Biochemist: What are we starting from?

The target is the flagellar transcriptional regulator FlhD of Wigglesworthia glossinidia brevipalpis: MSNDNILKNIHEINLSYLLLAQELIKQDKKVASFRLGVCEDTLNKISKLSLSELIKLGAINQLICLLRLDDEKVINCLTRESRVDELQQVHTGIMLSTQLLRSHKSNSNHALKE

The starting design is an 81-residue minibinder: MSEREKVAKFAEILNKYGTPVSNLLAARLLRKANEGASDPVLREDMRAAIEYLMIYGGSKGGERREARRYARMMLKVLEAN

Co-folded model of the target and the binder:
Amino acid sequence: MSNDNILKNIHEINLSYLLLAQELIKQDKKVASFRLGVCEDTLNKISKLSLSELIKLGAINQLICLLRLDDEKVINCLTRESRVDELQQVHTGIMLSTQLLRSHKSNSNHALKE
Amino acid sequence: MSEREKVAKFAEILNKYGTPVSNLLAARLLRKANEGASDPVLREDMRAAIEYLMIYGGSKGGERREARRYARMMLKVLEAN
Repeated sequence: MSNDNILKNIHEINLSYLLLAQELIKQDKKVASFRLGVCEDTLNKISKLSLSELIKLGAINQLICLLRLDDEKVINCLTRESRVDELQQVHTGIMLSTQLLRSHKSNSNHALKE
Repeated sequence: MSEREKVAKFAEILNKYGTPVSNLLAARLLRKANEGASDPVLREDMRAAIEYLMIYGGSKGGERREARRYARMMLKVLEAN
């Protein structure tokens, strides 16, 4: 796959993510925060963006969403079973939300140093 | 043709193009029109959708040409009297 194809795919993922995020926020901000793993402060900023601004933001050459499944224990738990039941779905959502809160402090420190 | 009627045509074209992004763009345009967005807002969003396909649609030659063909169809709709 060429570098141009990879960048185009990144841009499509970014814009799809942002459009979906705005739809989720419009439906229910608390649910959007839980589903996206994004705090409400950031959701408020995203909800105000125009379509033109979303397209510009989506055009950066890095994925704007983070892979939330970066804990080997969570990955192993979900992939070891042939089926994931409702209790595991709830526990996974709680674990990913906890990880997001910890990484929020790290992102704030990075933004301040720039 | 009213701006709301143009949005309906845009949604049909975007859904026929049929990528996940284009389907989301179609849904967004229809929602904005249904919520009573003003004509300038609708036109601005329709222009943004055209620019997306023109600049960012498709990942290589034939896919880009097809995306641009769809963008030109939408431009004709936008410019209709």

Structural biologist: None of these binders has been made or assayed, so every structure and outcome is a prediction. The binder's second and third helices lie against a hydrophobic patch formed by the target's Leu15, Leu19, Leu51 and Ile55. Beside it, the target's Glu23 and Lys26 form salt bridges with the second helix.

Biochemist: The first candidate has histidine in place of Tyr56, a binder loop residue resting on the target's Ile55 and Ala59. What happens?

Structural biologist: Predicted affinity is about the same, so the start remains the running best. His56 trades that packing for a backbone hydrogen bond with the target's Lys8, perhaps an even exchange.

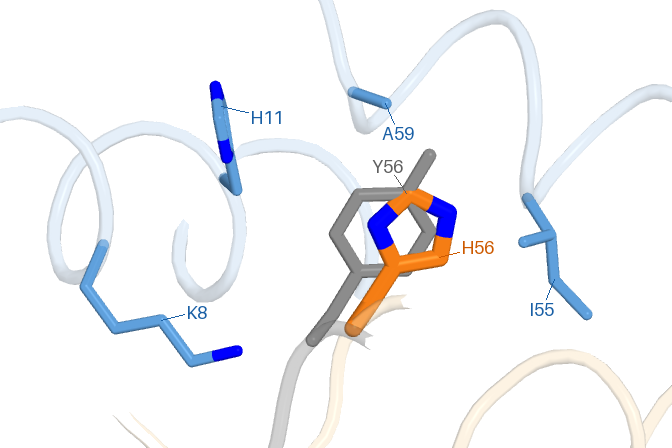
Histidine (orange) in place of Tyr56 (gray), with the target's Lys8, Ile55 and Ala59 (blue). The close-ups each come from a single predicted structure, whose polar contacts are dashed; the discussion ignores those that don't recur across predictions.

Biochemist: And tyrosine in place of Val21, which sits in the second helix against the target's Glu12 and Leu15?

Structural biologist: Predicted binding is far weaker, and the mutation is dropped. This candidate cannot be placed reliably on the target; the ring is probably too large for the space valine fills.

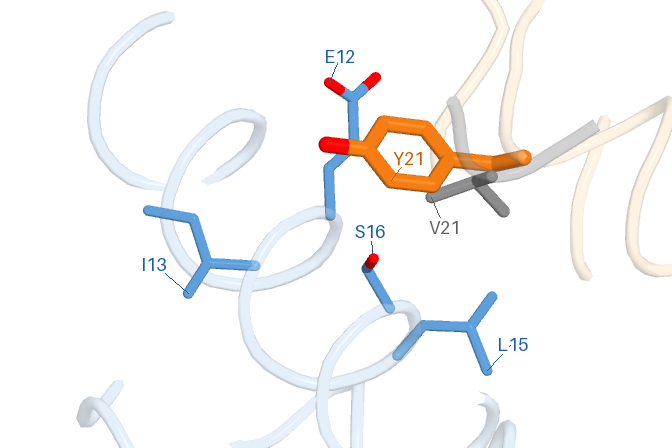
Tyrosine in place of Val21, with the target's Glu12, Leu15 and Ser16.

Biochemist: In the same helix, Arg28 hydrogen-bonds to the target's Gln22 and pairs with its Glu23. What about leucine in its place?

Structural biologist: That is a poorer predicted binder, so arginine stays. Leu28 reaches the target's Leu51, but this apparently does not repay the lost polar interactions.

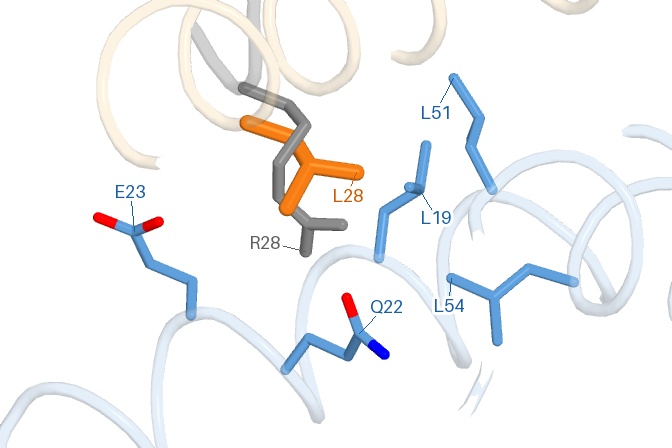
Leucine in place of Arg28, with the target's Gln22, Glu23 and Leu51.

Biochemist: Suppose asparagine in place of Val21, by the target's Glu12 and Leu15, comes with tyrosine in place of Arg28, by its Gln22 and Glu23?

Structural biologist: Predicted affinity hardly moves, and the pair is not kept. Asn21 hydrogen-bonds to the target's Glu12 and Ser16, and Tyr28 lies against its Leu19, Gln22 and Leu51, while the binder's Arg31 loses its salt bridge. Gains and losses may cancel.

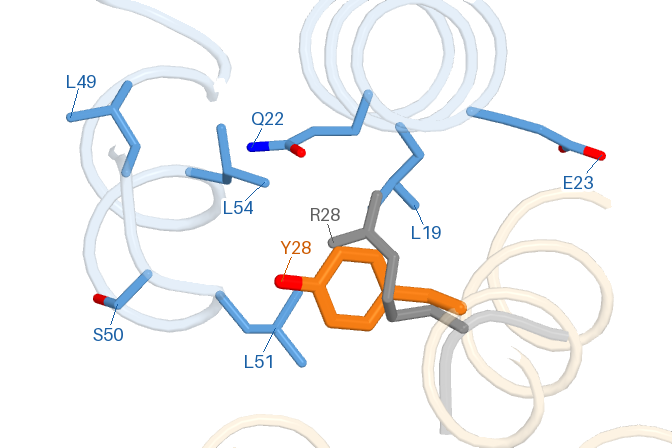
Tyrosine in place of Arg28, with the target's Leu19, Gln22 and Leu51.

Biochemist: What of glutamate in place of Gly58, a loop residue that only grazes the target's Lys8?

Structural biologist: Predicted binding is much the same, so glycine stays. Glu58 finds no lasting partner, which probably leaves its charge little to contribute.

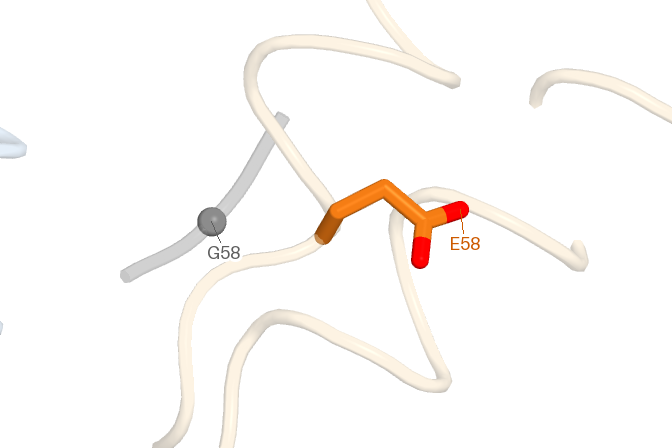
Glutamate in place of Gly58, with the old binder laid onto the new pose.

Biochemist: Lys60, in that loop, has no stable contact with the target. How does threonine fare in its place?

Structural biologist: There is no real change in predicted affinity, and the start is still the running best. Thr60 does not engage the target either.

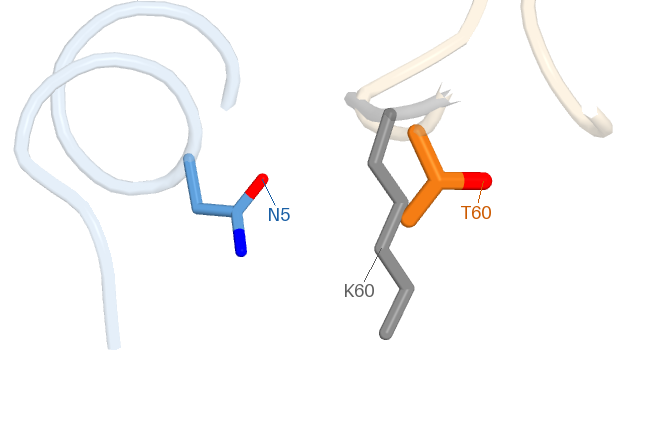
Threonine in place of Lys60, with the target's Asn5.

Biochemist: And lysine in place of Arg31, which reaches from the second helix to pair with the target's Glu23 and touch its Lys26?

Structural biologist: It is a comparable predicted binder and is not adopted. Lys31 keeps the salt bridge to Glu23, so either positive side chain seems to serve.

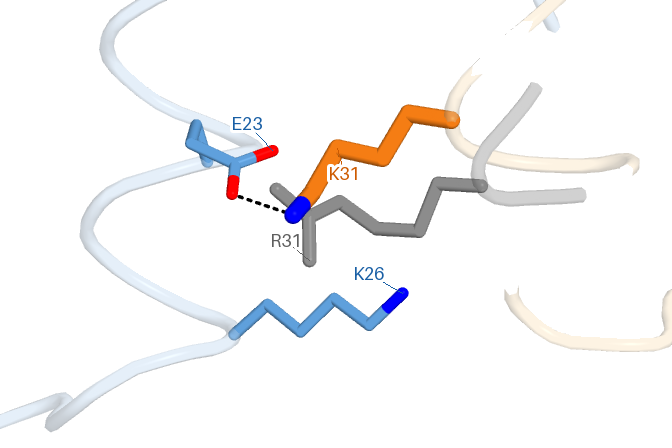
Lysine in place of Arg31, with the target's Glu23 and Lys26.

Biochemist: What about tyrosine in place of Arg28 alone, where arginine meets the target's Gln22 and Glu23?

Structural biologist: Predicted affinity increases slightly, making this the running best. Tyr28 settles against the target's Leu19 and Leu51. Leucine reaches only Leu51, so the broader ring may cover enough hydrophobic surface to repay the lost salt bridge. The comparison also suggests that Asn21 adds nothing to the earlier pair.

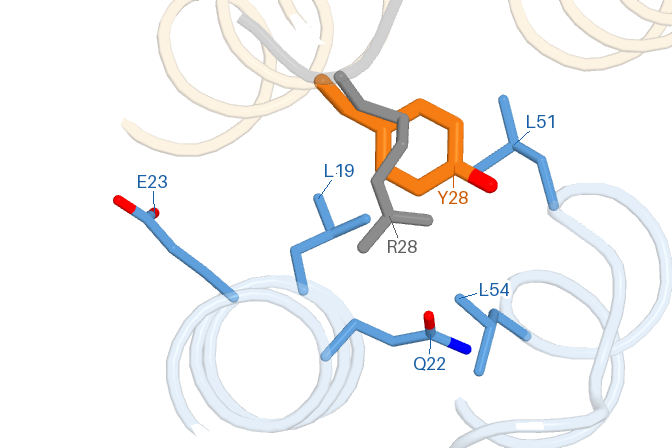
Tyrosine in place of Arg28, with the target's Leu19, Gln22, Glu23 and Leu51.

Biochemist: In the binder's third helix, Asp45 leans on the target's Leu51. What does glutamate do in its place?

Structural biologist: Predicted binding is stronger, and Glu45 joins Tyr28 in the running best. It hydrogen-bonds to the backbone of the target's Leu51. The extra methylene probably brings the carboxylate within reach.

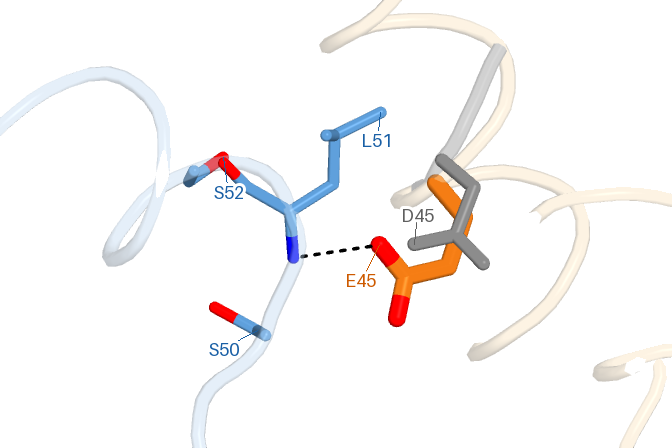
Glutamate in place of Asp45, with the target's Ser50, Leu51 and Ser52.

Biochemist: On this background, the binder's Lys60 just brushes the target's Asn5. How does threonine in its place compare now?

Structural biologist: Predicted affinity stays level, so lysine remains. Thr60 is equally peripheral. The binder's Arg64 gains a salt bridge with the target's Asp4 but also nears its Lys8, so repulsion may offset attraction.

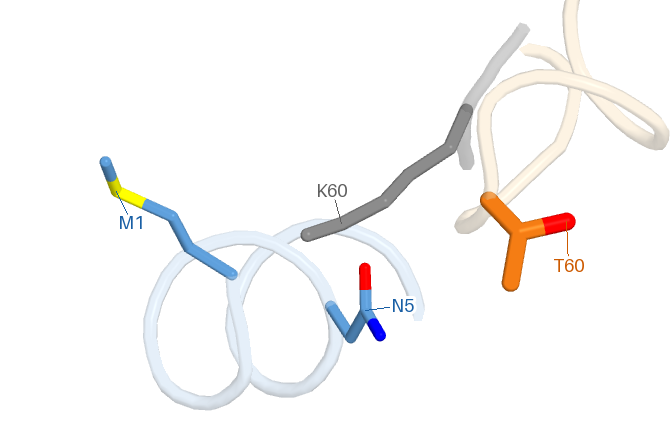
Threonine in place of Lys60, with the target's Met1 and Asn5.

Biochemist: And arginine in place of Ala27, a second-helix residue that scarcely reaches the target's Glu23?

Structural biologist: That is a better predicted binder, and Arg27 is carried forward. It forms a salt bridge with Glu23, plausibly replacing the pairing that the binder's Arg28 supplies in the starting design.

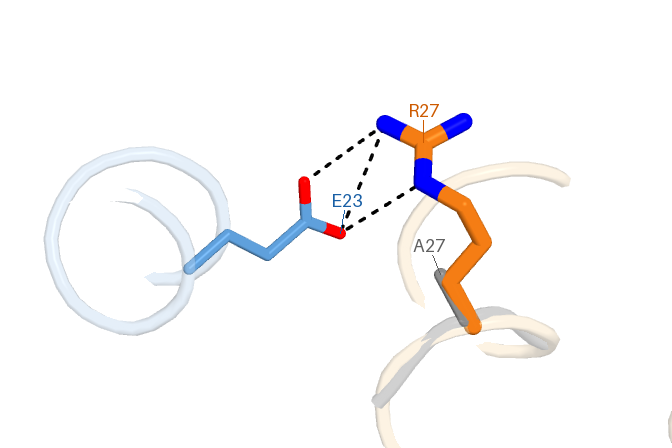
Arginine in place of Ala27, with the target's Glu23.

Biochemist: Nearby, the binder's Leu25 nestles against the target's Leu19 and Leu51. What about methionine in its place?

Structural biologist: Predicted binding is essentially unchanged, and leucine is retained. Met25 holds Leu51 but not Leu19; another hydrophobic side chain of similar size seems tolerated.

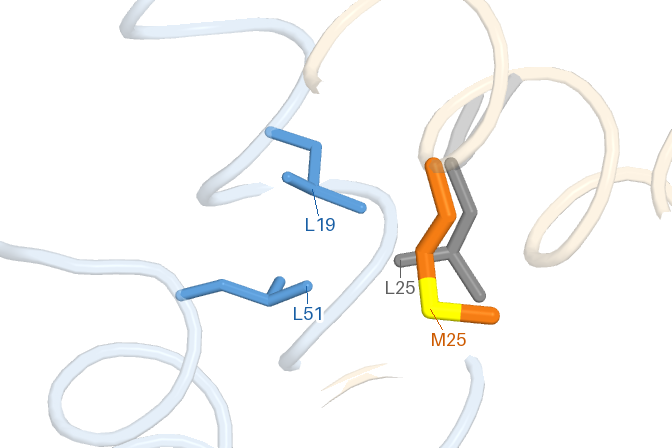
Methionine in place of Leu25, with the target's Leu19 and Leu51.

Biochemist: What follows from glycine in place of Tyr56, the loop residue on the target's Ile55 and Ala59?

Structural biologist: Predicted affinity is similar, so the running best stands. Gly56 only skims the target's Lys8, suggesting that the ring's packing is worth little overall.

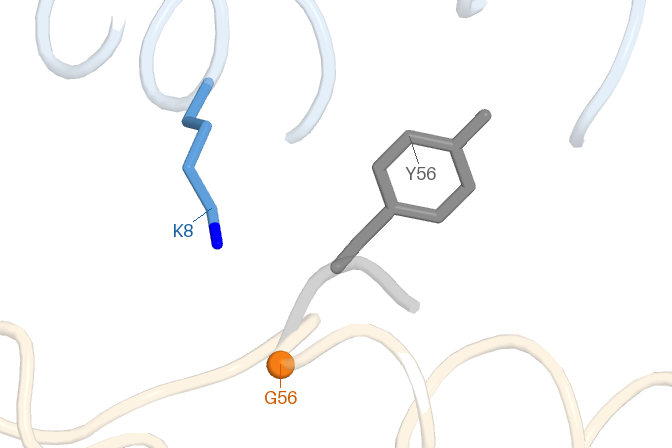
Glycine in place of Tyr56, with the target's Lys8 and the old binder laid onto the new pose.

Biochemist: Another candidate has serine in place of Asn15, a first-helix residue with no regular target contact, and serine in place of Tyr56, still on the target's Ile55 and Ala59. How does it do?

Structural biologist: Its predicted affinity is slightly higher, and both mutations enter the running best. Neither serine contacts the target consistently, so the contacts do not explain the gain, and neither can be credited alone.

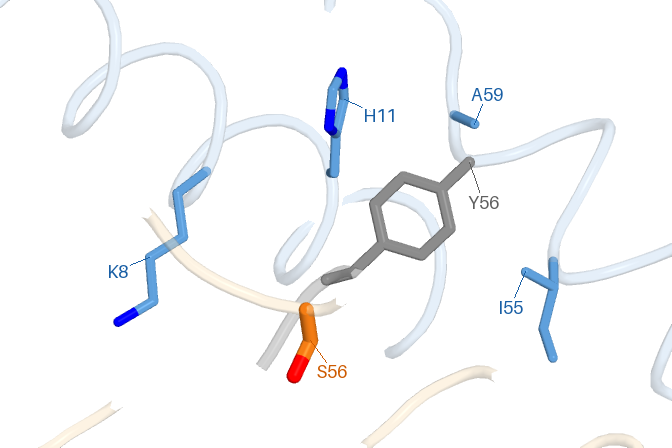
Serine in place of Tyr56, with the target's Lys8, Ile55 and Ala59.

Biochemist: What about alanine in place of Arg27, which pairs with the target's Glu23, together with serine in place of Lys60, which has no settled partner?

Structural biologist: Predicted affinity decreases, and neither is kept. Ala27 hardly reaches Glu23, and Ser60 only grazes the target's Asn5. Given the earlier gain from Arg27 alone, losing its salt bridge is the likely cause, even though the binder's Arg31 now pairs with Glu23.

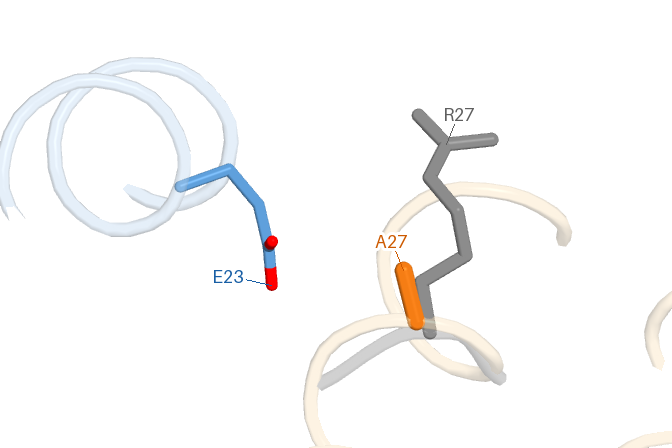
Alanine in place of Arg27, with the target's Glu23.

Biochemist: And alanine in place of Lys76, a fourth-helix residue without any persistent target contact?

Structural biologist: Predicted binding is about as strong as before, and lysine stays. Ala76 also has no stable contact, presumably because it lies outside the interface.

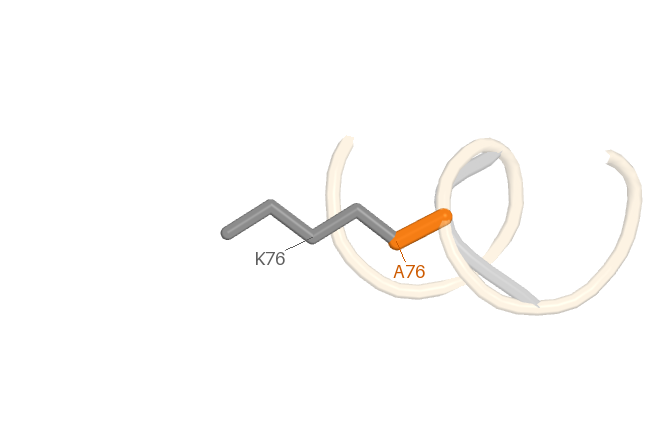
Alanine in place of the binder's Lys76.

Biochemist: Which design comes out best overall?

Structural biologist: The one carrying Ser15, Arg27, Tyr28, Glu45 and Ser56. It is a far better predicted binder than the start, although confidence in its modelled interface is only moderate.

Its sequence is: MSEREKVAKFAEILSKYGTPVSNLLARYLLRKANEGASDPVLREEMRAAIEYLMISGGSKGGERREARRYARMMLKVLEAN

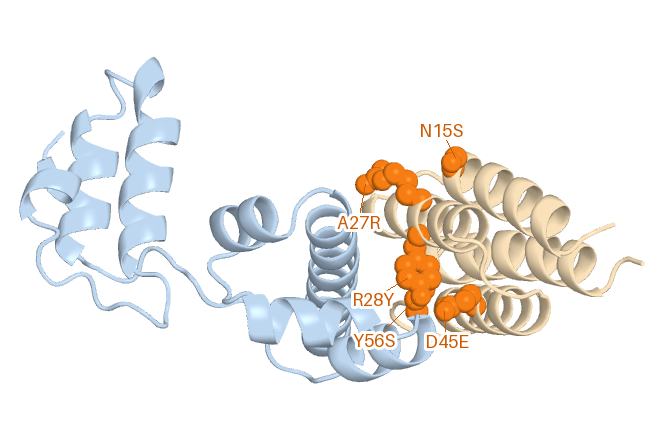
The final complex, with the target pale blue, the binder pale orange and side chains that differ from the start as orange spheres.

Biochemist: So what does this target want from a binder?

Structural biologist: The predictions favor a hydrophobic center with polar partners around it. The binder's Val21, Leu24, Leu25, Ala48 and Tyr52 cover the patch around the target's Leu15, Leu19, Leu51 and Ile55, helped by an aromatic ring at binder position 28 that spans Leu19 and Leu51. At the rim, they favor glutamate at 45, long enough to reach the target's Leu51 backbone, and arginine at 27 facing its Glu23. The binder's Glu35 and Glu63 also pair with the target's Lys26 and Lys8, respectively, though no mutation probes their worth.

The predictions argue against a bulky ring at binder position 21, leucine at 28 and giving up the positive charge at 27. Loop positions 56, 58 and 60 seem to matter little for the side chains tried.